# Mutations in a helical minibinder against acylphosphatase

The starting design was a 64-residue minibinder that laid its first two helices across the loops and an adjoining helix of a bilaterian acylphosphatase. Structures and binding outcomes alike were predictions from modeled interfaces, not measurements.

Target sequence: MSRILKSVDYEVFGRVQGVCFRMYTEDKARKVGVVGWVKNTRQGTVTGQVQGPEEKVNEMKAWLTSVGSPSSRIDRTNFSNEKEISKLEFSGFITRY

Starting binder sequence: MSDEEKDELFERIHDQIARELYKYKDELGMSEKQFDKFMERIYVGMKKFFAEHPELVEKIAKLQ

This is the structural model for those sequences.
């Protein structure tokens, strides 16, 4: 049985810039086994996309909602454009600028 | 230098410092929290410099 692949966009609100959030996100994504990207926005949030097997994407969503980097404070996290995909659209997990 | 280019330079530099210093976090005896706090202090200092001295930031960028 093929695993279901999912894609989701995210935006994390709170004290999430300047606390290495992107570095920890990359490291967590690689450990979990998901692909995508992460970026700081000019509005003070952290945004990106996560893709992978559904269970791995769910693990990553939980981390982005409740954990984050050690010094971050996550006030809320929005997820959008959540959908099933037929193949991964990224080859790894990277920081965008 | 555009605002977007300046923002990109800022974030790249901070990330590069974070990645390099993280290799030595355990040798330095830092917890994850202490490491984050140290990098946050650098972030604040860099933000102030970039905001107050945009012409110096452009000069620094050209020296690379």
């Amino acid at each position: 049985m093929s695993r279901i692949l999912k894609s989701v966009d995210y935006e994390v609100f709170g004290r999430v810039q300047g606390v290495c959030f992107r570095m920890y996100t990359e490291d967590k994504a690689r450990k979990v086994g998901v692909v995508g990207w992460v970026k700081n926005t000019r509005q003070g949030t952290v945004t990106g996309q996560v893709q992978g097997p559904e269970e791995k994407v769910n693990e990553m969503k939980a981390w982005l909602t409740s954990v984050g980097s050690p010094s971050s404070r996550i006030d809320r996290t929005n997820f959008s454009n959540e959908k099933e995909i037929s193949k991964l659209e990224f080859s790894g997990f990277i920081t965008r600028y | 230098m555009s605002d977007e280019e300046k923002d990109e330079l800022f974030e790249r530099i901070h990330d590069q410092i974070a990645r390099e210093l993280y290799k030595y976090k355990d040798e330095l005896g830092m917890s994850e929290k202490q490491f984050d706090k140290f990098m946050e202090r650098i972030y604040v200092g860099m933000k102030k410099f970039f905001a107050e001295h945009p012409e110096l930031v452009e000069k620094i960028a050209k020296l690379q």

Binder helix 1 made largely polar contacts. Its E11 and D15 formed salt bridges with target R22 and lay against target Y97, while its R19 paired with target E26 and D27. On helix 2, binder E32 and D36 met target Y24 and P70, binder F35 and M39 covered target C20, and binder E40 paired with target R15.

Each candidate carried one binder mutation and was compared with the template, the best design up to that point.

## 1. D7Q

D7Q, in helix 1, ranked about the same as the starting design and was not kept. The aspartate had formed a salt bridge with target R42, whereas the neutral glutamine found no lasting partner. That charge pair apparently contributed little.

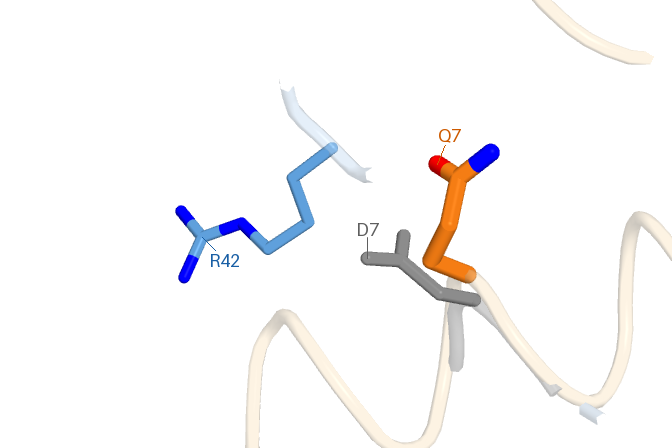
D7Q near target R42, with the old side chain in gray, the new one in orange and target residues in blue. Each close-up shows one of several predicted models, with close polar atoms joined by dashes; the description keeps to bonds found in a majority of the models.

## 2. E11R

With E11R, in helix 1, predicted affinity decreased sharply, and the template stood. The glutamate had paired with target R22, hydrogen-bonded to target N40 and rested against target Y97. The candidate could not be placed reliably, so its contacts were unknown. A longer, positive side chain beside target R22 plausibly caused repulsion or crowding.

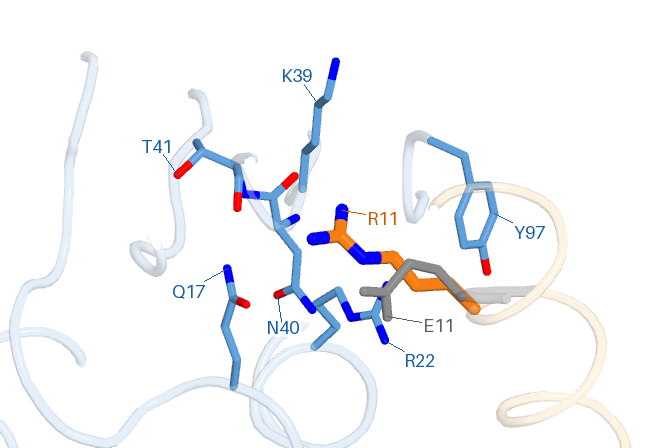
E11R laid onto the template's pose, with target R22, N40 and Y97 among the residues drawn.

## 3. R12L

The helix 1 mutation R12L left the ranking essentially unchanged and was not adopted. Leucine lay against target Y97 as arginine had, suggesting that this contact needed no positive charge. Nearby, binder D15 lost its salt bridge to target R22 and binder R19 rearranged its polar contacts, with no evident net cost.

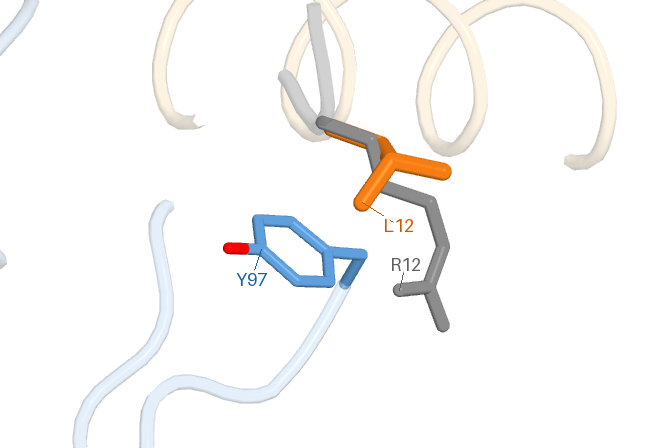
R12L beside target Y97.

## 4. A18Y

A18Y, in helix 1, was predicted to bind far worse and was set aside. The alanine had only grazed target C20 and M23, and the tyrosine candidate had no dependable modeled placement. The likeliest reading was that the space between binder and target admitted a methyl group but not an aromatic ring.

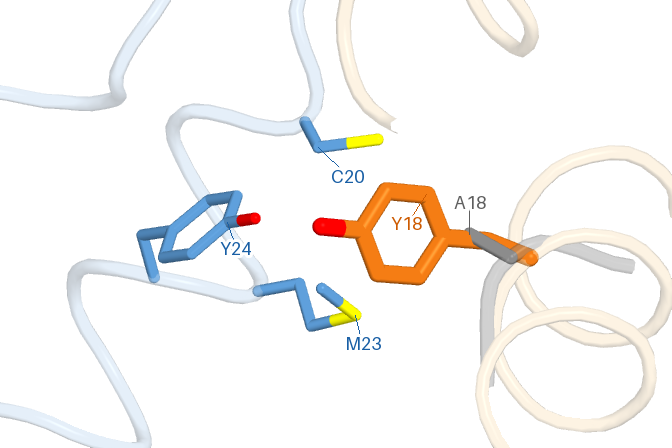
A18Y superimposed on the template's pose, with target C20, M23 and Y24.

## 5. K33L

K33L, in helix 2, ranked far better and became the template. Lysine had made only glancing contact with target loop residues P70 and S71, whereas leucine settled against both. Binder D36 also gained contact with target V19, while binder Y43 lost its hydrogen bond to target Q17. An uncharged, hydrophobic side chain probably suited this proline-containing loop better than a flexible, charged one.

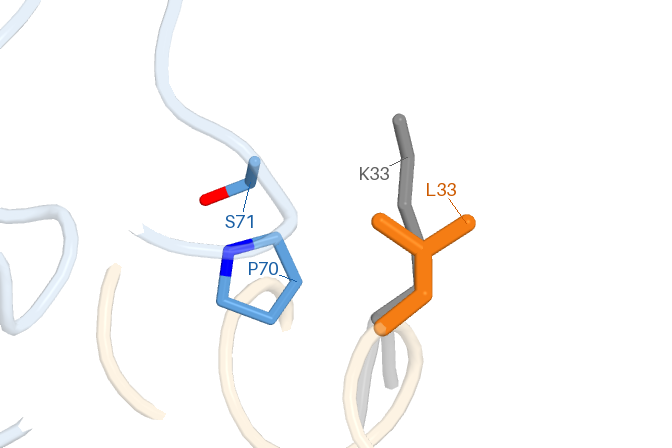
K33L with target P70 and S71.

## 6. D36V

Predicted affinity increased with D36V, in helix 2, and the mutation joined K33L in the template. Aspartate had hydrogen-bonded to target S71 while lying against target V19 and P70. Valine gave up that bonding and nestled among target V19, Y24 and P70, and binder E40 gained a hydrogen bond to target S71. A compact nonpolar group likely fitted these surroundings without the cost of burying a charge.

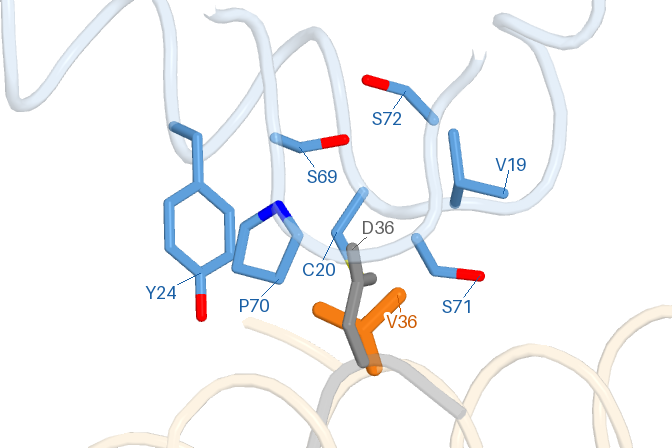
D36V among target residues including V19, Y24, P70 and S71.

## 7. R19Y

R19Y, in helix 1, was expected neither to help nor to hurt, so arginine stayed. Tyrosine preserved the contact with target M23, replaced the salt bridge to target E26 with a hydrogen bond, and lost the hydrogen bond to target T95. A long side chain with a polar tip seemed sufficient, charged or not.

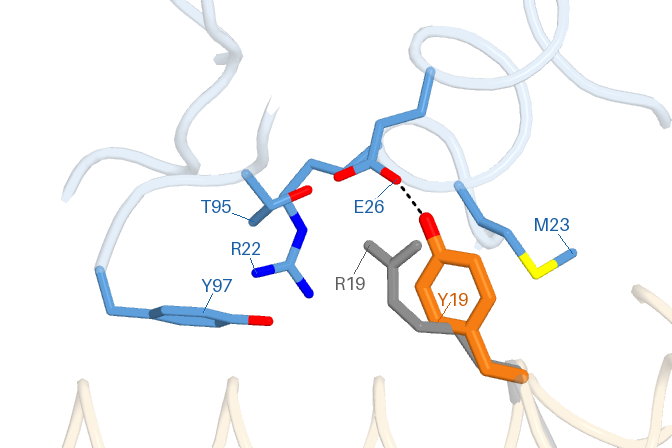
R19Y with target R22, M23, E26, T95 and Y97.

## 8. E11S

The E11S candidate ranked level with the template and was not carried forward. Serine lost glutamate's salt bridge and its contacts with target N40 and Y97, but hydrogen-bonded to target R22 through both side chain and backbone. Binder D15 still touched that arginine, though without a salt bridge. Taken with E11R, this suggested that position 11 could spare its negative charge but could not accept a large positive residue.

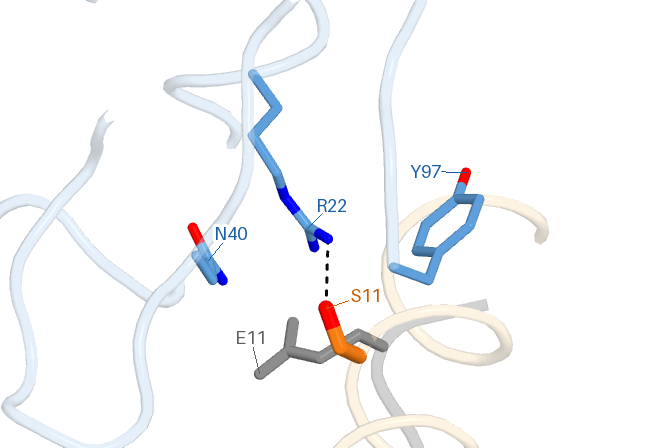
E11S beside target R22, N40 and Y97.

## 9. V36L

V36L, in helix 2, was predicted to bind far worse, and valine remained. Leucine kept valine's contacts with target V19, Y24 and P70 and extended to target C20 and S71. Touching more of the target was therefore no guarantee of a better fit. The longer side chain may have overfilled a shallow site and disturbed the seating of the helix.

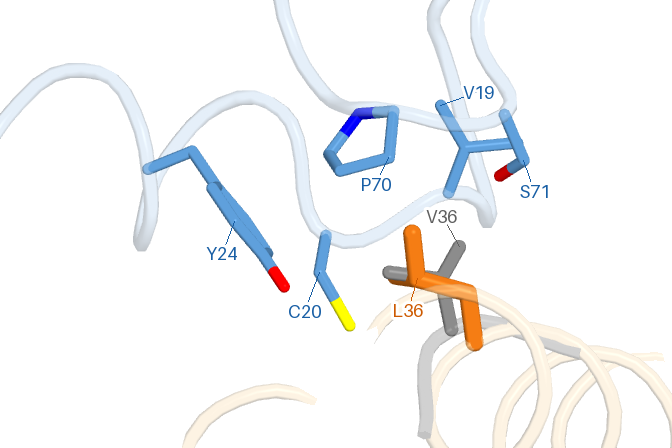
V36L with target V19, C20, Y24, P70 and S71.

## 10. E40Y

Predicted affinity held steady with E40Y, in helix 2, and the template was unchanged. Glutamate had paired with target R15, touched target V19 and hydrogen-bonded to target S71, while tyrosine instead lay against target G18. Binder K37 no longer sat near the like charge of target R15, and binder D15 lost its salt bridge. These changes either offset one another or mattered little.

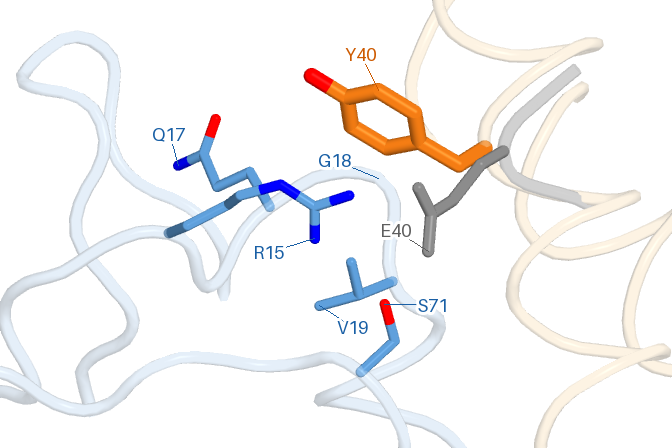
E40Y near target R15, Q17, G18, V19 and S71.

## 11. E4D

E4D, near the start of helix 1, ranked about the same and was not kept. Glutamate had scarcely reached target R42, whereas aspartate formed a salt bridge with it. As with D7Q, pairing with this arginine had little effect, perhaps because water competes well for charges at the edge of an interface.

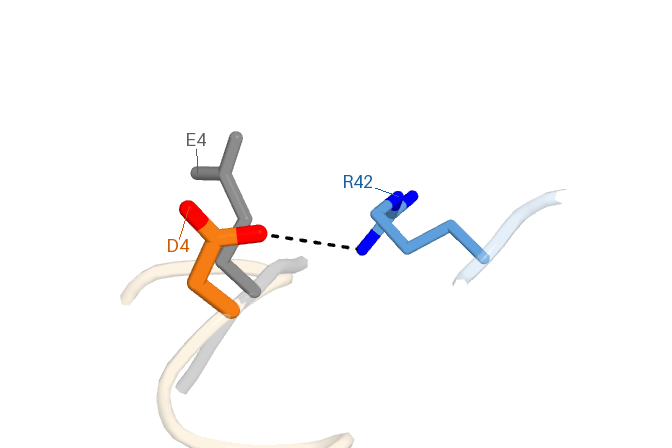
E4D beside target R42.

## 12. L33F

L33F, in helix 2, was predicted to bind about as well as the template, which retained leucine. Phenylalanine stayed against target S71 but lost leucine's contact with target P70. The benefit of K33L thus seemed not to depend strictly on touching the proline.

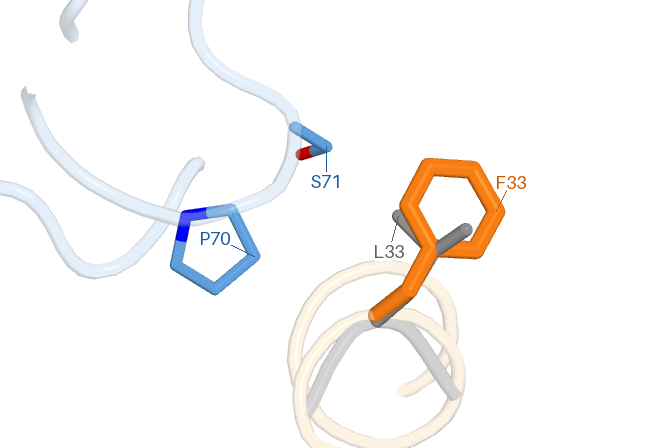
L33F with target P70 and S71.

## 13. Y22H

The ranking did not move appreciably with Y22H, in helix 1, and tyrosine was retained. Histidine leaned on target M23 just as tyrosine had. Either flat ring could evidently cover the methionine, with no clear need for the tyrosine hydroxyl.

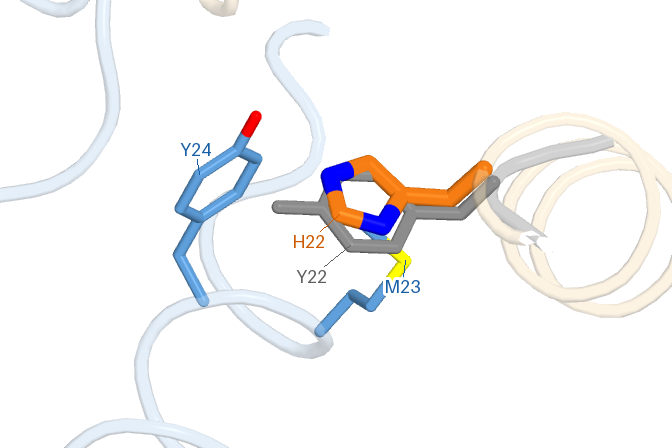
Y22H beside target M23 and Y24.

## 14. Y43K

Y43K, in helix 2, made no clear difference to predicted binding and was not adopted. In the template's model, tyrosine touched target Q17 and G18. Lysine reached only the glycine, and binder H14 lost its own contact with that residue. An aromatic ring at position 43 appeared dispensable.

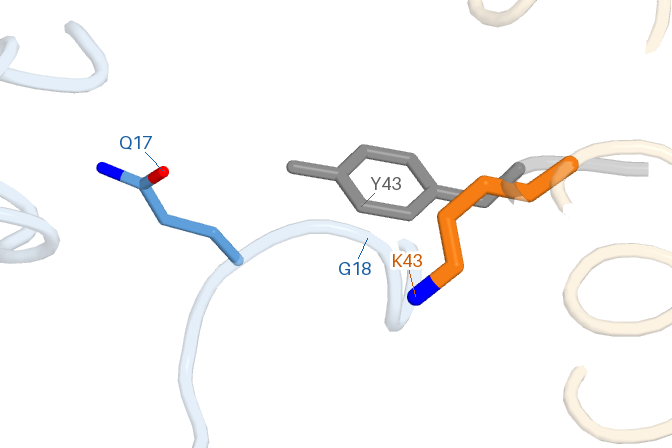
Y43K near target Q17 and G18.

## 15. L33Y

The L33Y candidate ranked on a par with the template, so leucine again stayed. Like phenylalanine, tyrosine kept the contact with target S71 and lost that with target P70. The similar results for leucine and both aromatics suggested that this position favored an uncharged side chain with ample nonpolar surface, without demanding one shape.

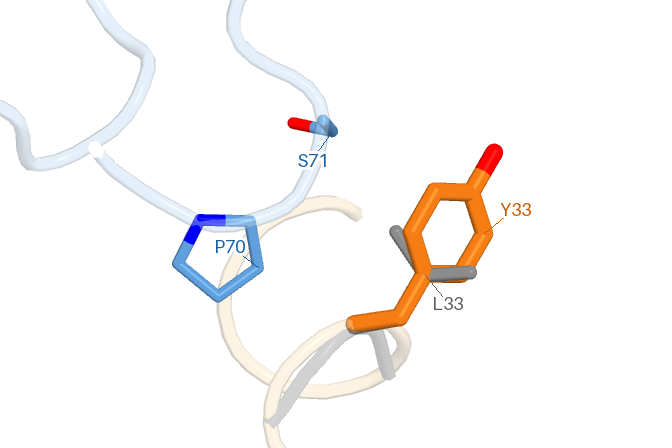
L33Y alongside target P70 and S71.

## 16. H14Y

H14Y, in helix 1, was predicted to bind better and entered the template alongside K33L+D36V. Histidine had simply rested against target G18, whereas tyrosine hydrogen-bonded to its backbone. Glycine leaves its main chain accessible, and tyrosine's longer reach probably brought a hydroxyl within range. Binder R19 also regained a salt bridge with target D27, came near target R30 and lost its bond to target T95, so the new hydrogen bond may not have acted alone.

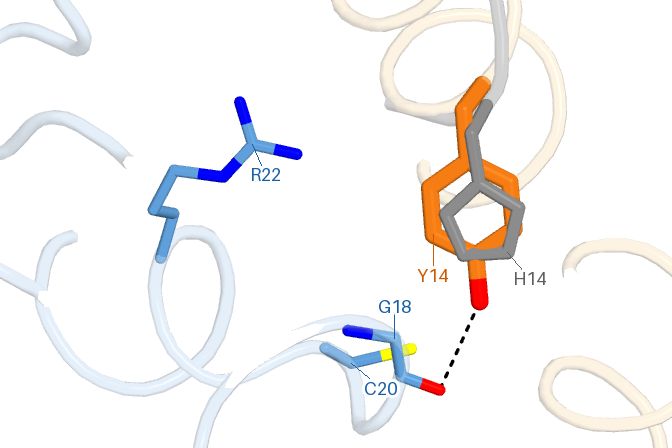
H14Y with target G18, C20 and R22.

## 17. E32R

E32R, in helix 2, was expected to hurt binding greatly and was rejected. Glutamate had hydrogen-bonded to target Y24 and lain against both that ring and target P70. Arginine kept only the proline contact. Among other shifts, binder R19 lost its contacts with target M23 and D27. A carboxylate is a good acceptor for a tyrosine hydroxyl, and losing that pairing may have unsettled both helices.

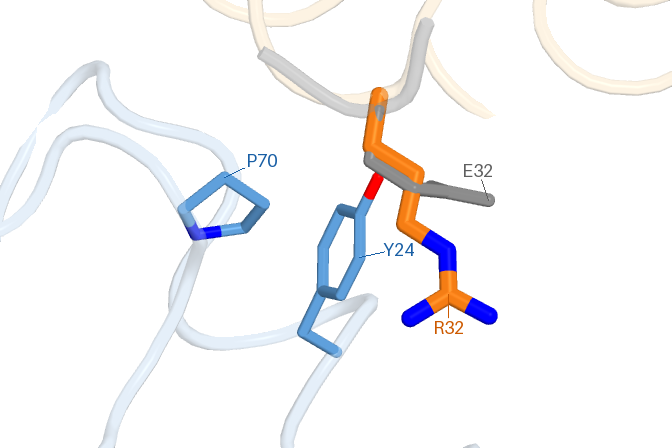
E32R beside target Y24 and P70.

## 18. V36I

With V36I, predicted affinity decreased steeply, and the template kept valine. Isoleucine still met target V19, Y24 and P70, but reached target C20 and S69 and left target S71. Binder L33 also lost contact with target P70, although L33F and L33Y had tolerated such a loss. Isoleucine shares valine's branching and adds just one carbon, so this result and V36L together pointed to a tight size limit.

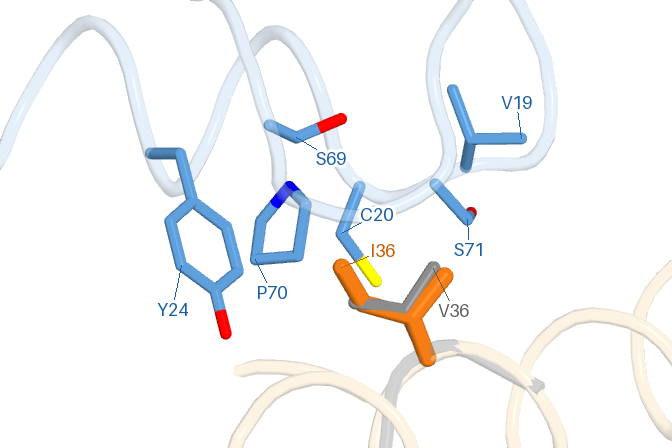
V36I among target V19, C20, Y24, S69, P70 and S71.

## The final design and what the target favored

The best design overall was K33L+D36V+H14Y. It ranked far better than the starting design, and its interface was predicted with confidence.

Final binder sequence: MSDEEKDELFERIYDQIARELYKYKDELGMSELQFVKFMERIYVGMKKFFAEHPELVEKIAKLQ

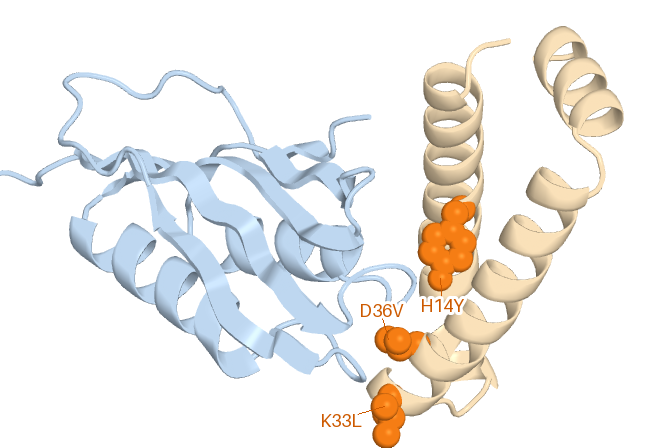
The whole final complex, with the target in pale blue, the binder in pale orange and the side chains of K33L+D36V+H14Y as orange spheres.

The predictions favored a close nonpolar fit between binder helix 2 and the patch formed by target V19, Y24, P70 and S71. Binder position 36 did best with a small hydrophobic residue, valine, while position 33 accepted leucine, phenylalanine or tyrosine in place of lysine. Beside them, glutamate at position 32 supplied a hydrogen bond to target Y24, though it was compared only with arginine.

On binder helix 1, the predictions favored tyrosine at position 14, within reach of the target G18 backbone, and a small residue at position 18, where alanine far outranked tyrosine. Position 11 was served by either glutamate or serine as a partner for target R22. Binder positions 4, 7, 12, 19, 22, 40 and 43 each tolerated the one mutation tried, and several salt bridges came or went with little predicted effect.

The features to avoid in the binder were arginine at positions 11 and 32, a bulky ring at 18, the original charged residues at 33 and 36, and side chains larger than valine at 36, even when they touched more of the target.